The starting design is a 65-residue minibinder that lays its strands across a helix of its target, the probable cyclic pyranopterin monophosphate synthase of Pyrococcus horikoshii. All structures and changes in binding described here are computed, not measured.

Target sequence: MVGGLTHVDEKGVKMVEIGYKDVVFRKAVAKGRIKLKPETVKLIKEGKIEKGNVLATAQIAGILAVKRTPELIPLCHPIPITGVDITFDFGEDYIEVTCEVRAYYKTGVEMEALTGVTVALLAIWDMVKAVEKDEKGQYPYTRIENVHVVEKVKTHNSQ

Starting binder: GVYLDLDDKILESMSLERVKLSDGSKGNRITIIYEDLDDDDDELEEEEVEVPNNATEIRIRFSKR

Backbone model:
Amino acid sequence: MVGGLTHVDEKGVKMVEIGYKDVVFRKAVAKGRIKLKPETVKLIKEGKIEKGNVLATAQIAGILAVKRTPELIPLCHPIPITGVDITFDFGEDYIEVTCEVRAYYKTGVEMEALTGVTVALLAIWDMVKAVEKDEKGQYPYTRIENVHVVEKVKTHNSQ
Amino acid sequence: GVYLDLDDKILESMSLERVKLSDGSKGNRITIIYEDLDDDDDELEEEEVEVPNNATEIRIRFSKR
Repeated sequence: MVGGLTHVDEKGVKMVEIGYKDVVFRKAVAKGRIKLKPETVKLIKEGKIEKGNVLATAQIAGILAVKRTPELIPLCHPIPITGVDITFDFGEDYIEVTCEVRAYYKTGVEMEALTGVTVALLAIWDMVKAVEKDEKGQYPYTRIENVHVVEKVKTHNSQ
Repeated sequence: GVYLDLDDKILESMSLERVKLSDGSKGNRITIIYEDLDDDDDELEEEEVEVPNNATEIRIRFSKR
């Protein structure tokens, strides 16, 4: 067949150019953690962080970051995102952020999911930094860690 | 908990501001600007929701069908 060429099969003309990718359903899931002092995690749950609701702020920051990924990662092209879901799990000394991104497009959305997780984690850090600092203004315990892609899904529609 | 479902809506923007809730506690007001896919007039709509600082069951879901 042809790159930019046509191949005729029994159902019609089909392009065989390997560089072409179908517009199909795409999903990516990314995760990451912010390590915090246990007392900081408790303050978040008790609503005692002065700047406001930590989780709501992180969700908004992450959703906006997903939509703005091509502005932050210059070689990522704009993808029309159709869904974002950001959720949290608490440990004793961490918060785990999960970001799921969905779209119908020619390429995967793992960079969007990673961006959403990363910016949500940064928003958590900014919200809690006053209570995470030690007496010298340093962050001896605070870490963003284990940011990774958990799953990529590509679902091709028949026909 | 606080649940905000943006299904069948096109998200335009979101913002958050610190507020004092009616019970005197601190919280945030989330403002969402969106276009409703079920409406043909293309007008942007606004929704506001208030979130207490201690809420931990918060789900803001964006899903376009």

The binder's Met14, Leu16 and Ile30 gather around Ile60 on that helix. In the binder's fifth strand, Phe62 and Lys64 pair backbone to backbone with target Val84 and Thr82, while the loop around binder Asn53 meets the target's own Asn53. This design is the first reference, and each new design is built from the reference and compared with it.

Is the Phe62Leu + Lys64Pro variant predicted to bind more tightly than the reference?

Result: No, less tightly. Both positions lose their target contacts, including the backbone hydrogen bonds to Val84 and Thr82. Proline has no amide hydrogen to donate and leucine offers less surface than phenylalanine, so either could loosen the strand. New packing on the target helix does not compensate.

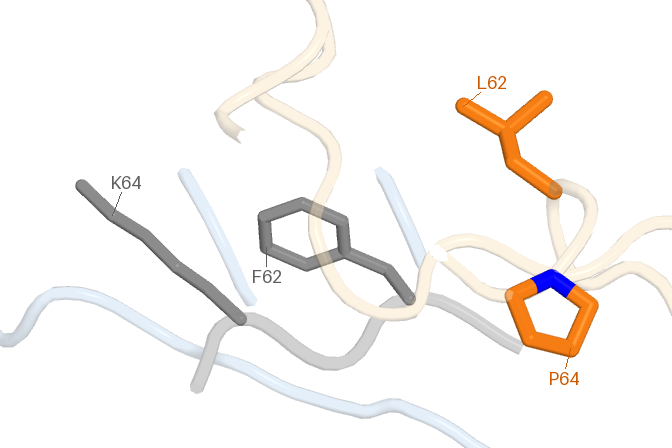
Phe62Leu + Lys64Pro, with the old binder laid onto the new pose, old side chains gray and new ones orange; target residues, otherwise blue, are too distant to draw. These views use one predicted model apiece and draw its polar contacts as dashes; only those that persist from model to model count as bonds in the text.

What verdict would you give Asn28Met + Thr56Ile + Ile58Val + Lys64Ala for binding the target?

Result: Neutral; predicted binding is about flat. Binder Met28 trades a hydrogen bond to target Asn53 for packing, Ile56 loses target Phe90, and the shorter Val58 stops packing against target Gln59. Ala64 preserves the backbone bond to target Thr82, which needs no long side chain. The reference stays.

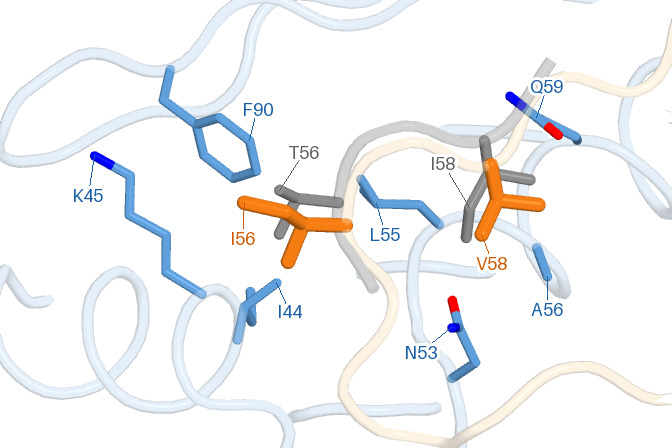
Ile58Val and Thr56Ile beside target Lys45, Ala56, Gln59 and Phe90.

Is binding diminished in the Ser13Asp + Thr56Ile + Ile58Val variant?

Result: Yes, predicted binding is diminished. Binder Asp13 gains a salt bridge to target Arg68, but positions 56 and 58 shed the same packing as before, and binder Asn53 loses its hydrogen bonds to target Asn53. These losses may outweigh the new charge pair, and the set is dropped.

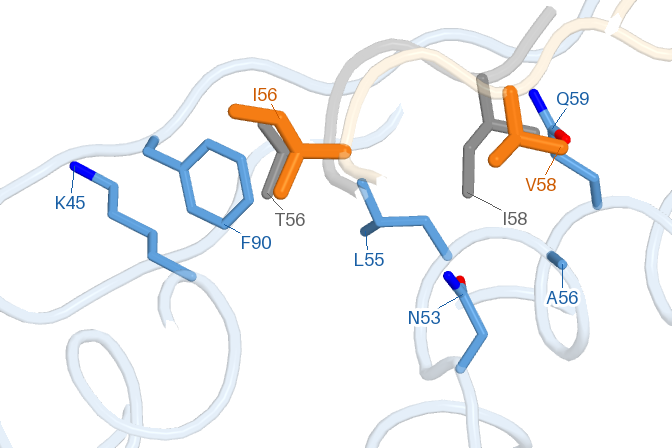
Ile58Val and Thr56Ile with target Lys45, Asn53, Gln59 and Phe90.

Does Asn28Met + Ile58Val + Lys64Ala give tighter modelled binding than the reference?

Result: No, it is predicted to be about as tight. Binder Met28 again lies against target Gly52 and Asn53, while Val58 and Ala64 retain their backbone bonds. Binder Met14 reaches target Leu64, but binder Arg18 leaves target Lys51. Gains and losses appear to cancel, so the reference stands.

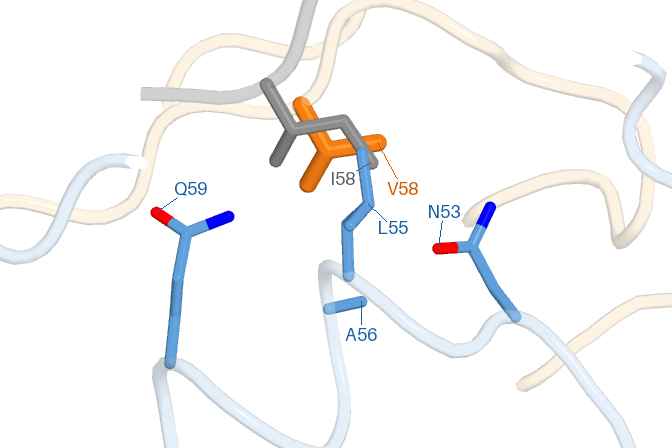
Ile58Val among target Asn53, Leu55, Ala56 and Gln59.

What verdict would you give Asn53Gln + Ala55Leu in the binder's loop?

Result: Unfavourable; predicted binding falls sharply. In the reference, both residues hydrogen-bond to target Asn53. The variant cannot be placed reliably on the target, so its contacts are unknown. Larger side chains may crowd this close-fitting loop, though neither replacement is tested alone.

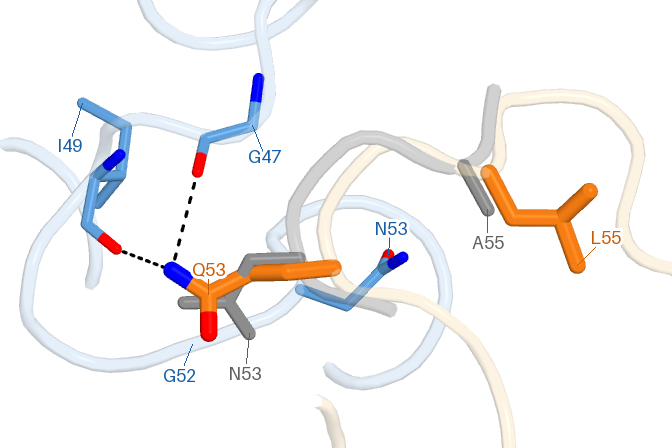
Asn53Gln + Ala55Leu near target Gly47, Ile49, Gly52 and Asn53.

Is binding diminished by Glu12Asp + Ser22Ala + Asn28Met + Ser63Asp?

Result: No, computed binding is essentially undiminished. Binder Asp63 hydrogen-bonds to target Thr82 and forms a salt bridge with target Arg102, both of which serine only grazes. Asp12 adds a backbone bond to target Lys67, Met28 packs as before, and Ala22 makes no lasting contact. Some packing disappears elsewhere, perhaps offsetting the gains, and nothing is carried forward.

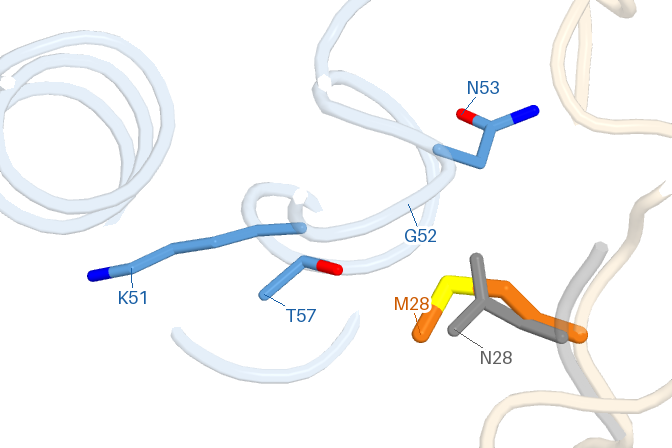
Asn28Met beside target Lys51, Gly52, Asn53 and Thr57.

Is Ser13Asp + Asn28Met + Ile58Val + Lys64Ala expected to bind more tightly than the reference?

Result: Yes, it is predicted to bind more tightly, and it becomes the reference. The other three replacements were neutral together, which singles out Ser13Asp. Where serine makes no steady contact, the negative aspartate on the binder's second strand pairs with positive Arg68 on the target helix. The same bridge accompanied a setback with Thr56Ile + Ile58Val, so its benefit seems to depend on the surrounding sequence.

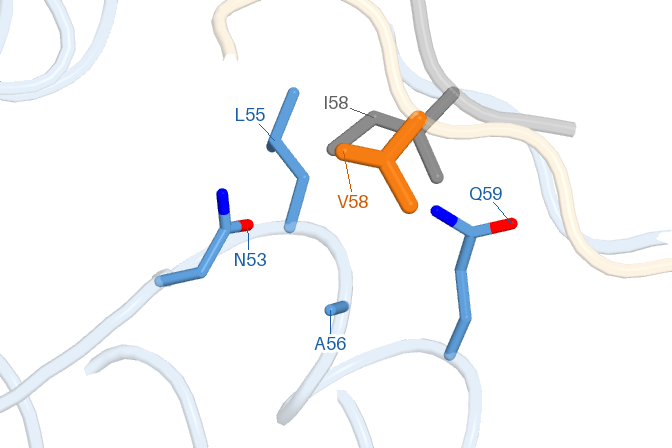
Ile58Val with target Asn53, Leu55, Ala56 and Gln59.

How would you judge Asp5Ile + Asp39Ser + Glu47Leu for binding?

Result: Favourable; predicted binding goes up, and all three join the reference. None of these positions, in the first strand, a loop and the fourth strand, holds a target contact before or after. Elsewhere, binder Met14, Arg61 and Phe62 gain packing with target Ile63, Asp85 and Gly83. Less negative charge or steadier strands might help, but the contacts offer no direct explanation.

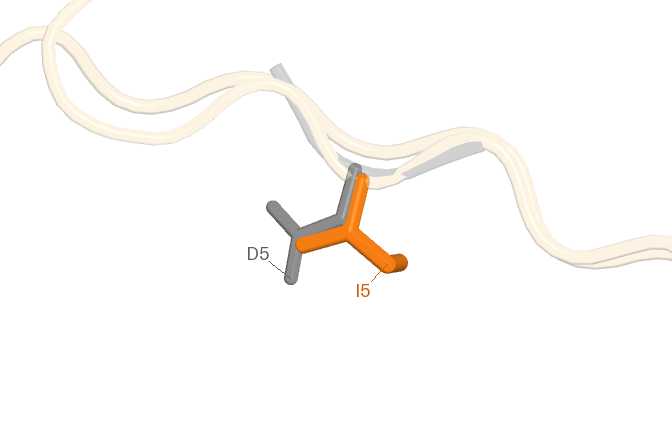
Asp5Ile, with no target residue near enough to draw.

Is binding diminished in the Met14Leu + Val58Ile + Ser63Arg variant?

Result: Yes, predicted binding is greatly diminished, and no dependable arrangement of the complex emerges. In the reference, flexible Met14 spans target Ile60, Ile63 and Leu64, Val58 rests on target Ala56, and Ser63 skims target Arg102. Branched leucine may fit the helix poorly, and the other replacements add bulk or positive charge, but their effects cannot be separated.

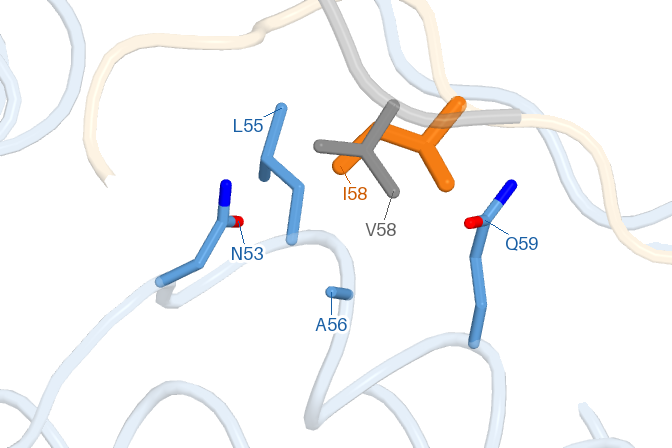
Val58Ile near target Asn53, Leu55, Ala56 and Gln59.

Does Met28Gln + Leu47Glu + Val58Ile + Ser63Ala tighten modelled binding?

Result: No, it is predicted to bind far less tightly, with a placement too uncertain to read. Glutamine puts a polar amide where binder Met28 lies against target Gly52 and Asn53, and Glu47 restores a negative charge. Val58Ile recurs from the previous design, yet the starting binder accommodates isoleucine there, so the cause remains open.

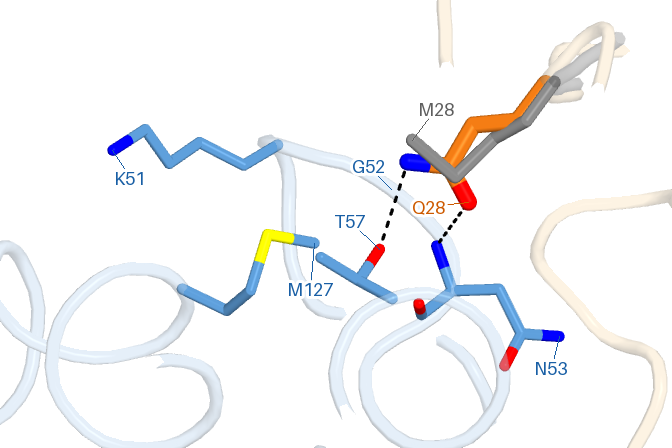
Met28Gln with target Lys51, Gly52, Asn53, Thr57 and Met127.

What verdict would you give Arg18Pro + Val19Ile + Asp41Ser + Ala64Pro?

Result: Unfavourable; computed binding drops steeply. Binder Pro64 still touches target Thr82 but loses alanine's backbone bond to it, echoing the earlier proline here. Pro18, like the arginine it replaces, hardly meets the target but may distort the second strand, while positions 19 and 41 remain out of contact. The salt bridge from binder Lys26 to target Glu50 also goes. The prolines are plausible causes, though neither is isolated.

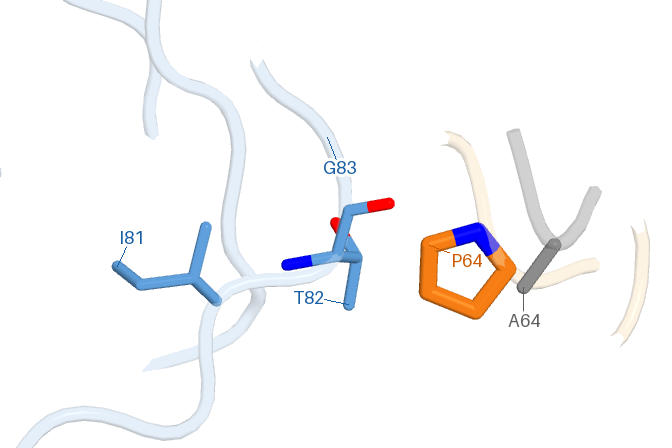
Ala64Pro beside target Ile81, Thr82 and Gly83.

Is binding diminished by Met28Glu + Pro52Gln + Arg61Leu?

Result: Yes, predicted binding is much diminished, and the new contacts cannot be assigned with confidence. In the reference, binder Met28 and Pro52 both engage target Asn53, and Arg61 lies against target Asp85. Burying a charge, freeing a rigid turn or removing a positive neighbour of that aspartate could each be costly. The reference is unchanged.

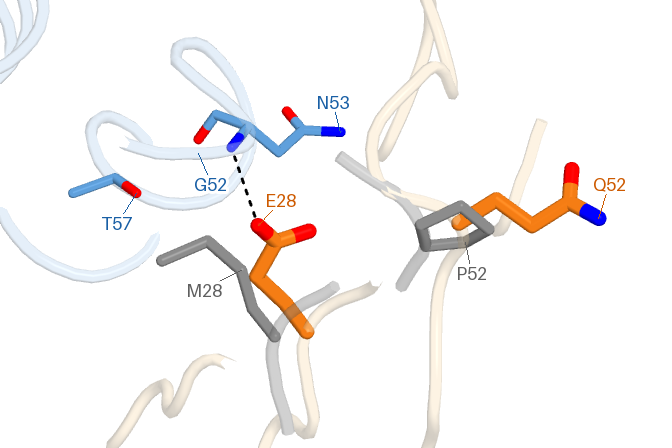
Met28Glu and Pro52Gln near target Gly52, Asn53 and Thr57.

Is the Leu4Ile + Glu12Asp variant predicted to bind more tightly than the reference?

Result: Yes, slightly, and both replacements are carried forward. Binder position 4 stays clear of the target, and position 12 only brushes target Lys67 with either acidic side chain. The contacts do not explain this small gain.

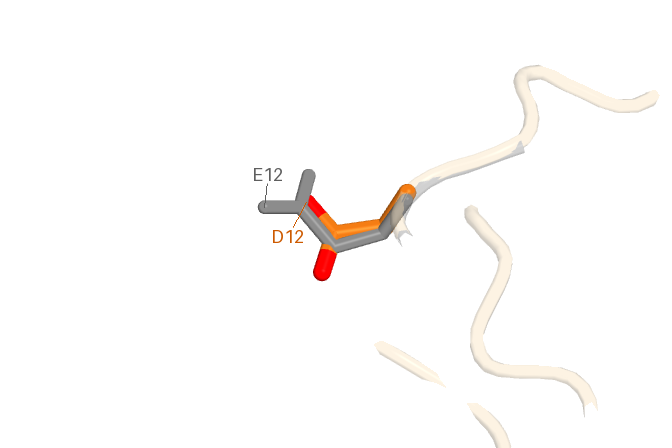
Glu12Asp, with no target residue close enough to show.

How would you judge Asp12Glu + Ala64Val for binding?

Result: Unfavourable; predicted binding goes down. Binder Val64 keeps alanine's backbone bond and packing with target Thr82, and Glu12 remains marginal at target Lys67. The losses lie elsewhere, as binder Leu16, Lys26 and Thr56 part from target Thr57, Glu50 and Glu46. A small shift of the binder could account for this, but neither replacement can be blamed alone.

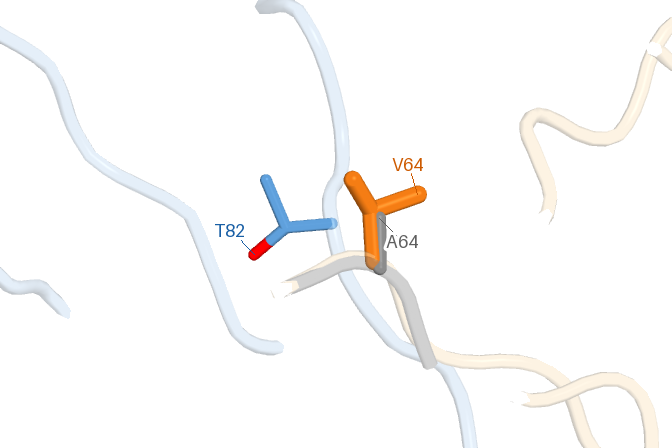
Ala64Val next to target Thr82.

Is binding diminished in the Asn53Asp + Ser63Arg variant?

Result: No, predicted binding is about the same, and the reference stays. Binder Asp53, similar in size to asparagine, keeps the packing on target Gly52 and the backbone bond to target Asn53. Arg63 gains a salt bridge to target Glu100 but approaches positive target Arg102, so attraction and repulsion may balance. Arginine here therefore seems unlikely to explain the earlier large loss by itself.

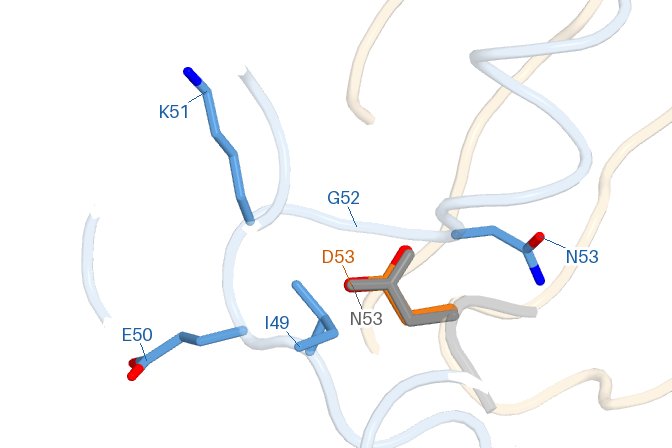
Asn53Asp with target Ile49, Glu50, Lys51, Gly52 and Asn53.

The best design overall is the one that adds Leu4Ile + Glu12Asp: GVYIILDDKILDDMSLERVKLSDGSKGMRITIIYEDLDSDDDELEELEVEVPNNATEVRIRFSAR

Relative to the start, it carries Leu4Ile + Asp5Ile + Glu12Asp + Ser13Asp + Asn28Met + Asp39Ser + Glu47Leu + Ile58Val + Lys64Ala. Its predicted binding is far better, with moderate confidence in the modelled interface.

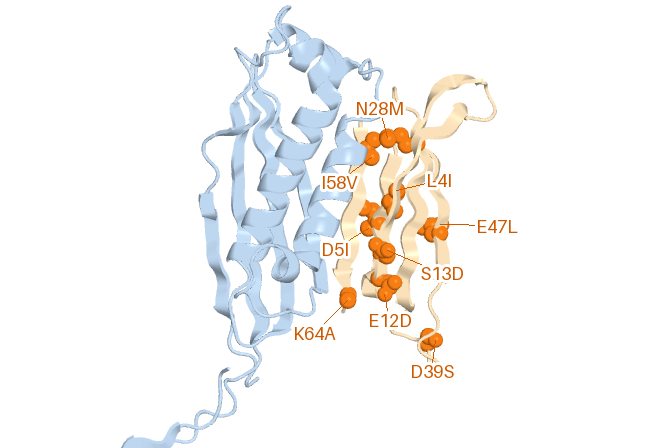
The final complex, with the target pale blue, the binder pale orange and side chains that differ from the start as orange spheres.

For this target, the predictions favour hydrophobic binder residues, here Met14, Leu16, Ile30 and Ile60, over the helical patch of target Ile60, Ile63 and Leu64. Complementary charges border that patch, with binder Asp13, Lys26 and Arg59 facing target Arg68, Glu50 and Asp85, though only Asp13 has an isolated benefit. Backbone bonds hold the fifth strand, from binder Val58 and Ile60 to target Gln59, and from Phe62 and a small Ala64 to target Val84 and Thr82. Around target Asn53, the favoured binder offers Met28 and a compact loop of Pro52, asparagine or aspartate at 53, and Ala55.

The predictions argue against proline in the contacting strands, larger side chains in that loop, glutamine or glutamate at binder position 28, and leucine at 14, although each warning comes from combined replacements. They also suggest looking beyond the interface, since changes there can improve modelled binding while an added salt bridge does not always do so.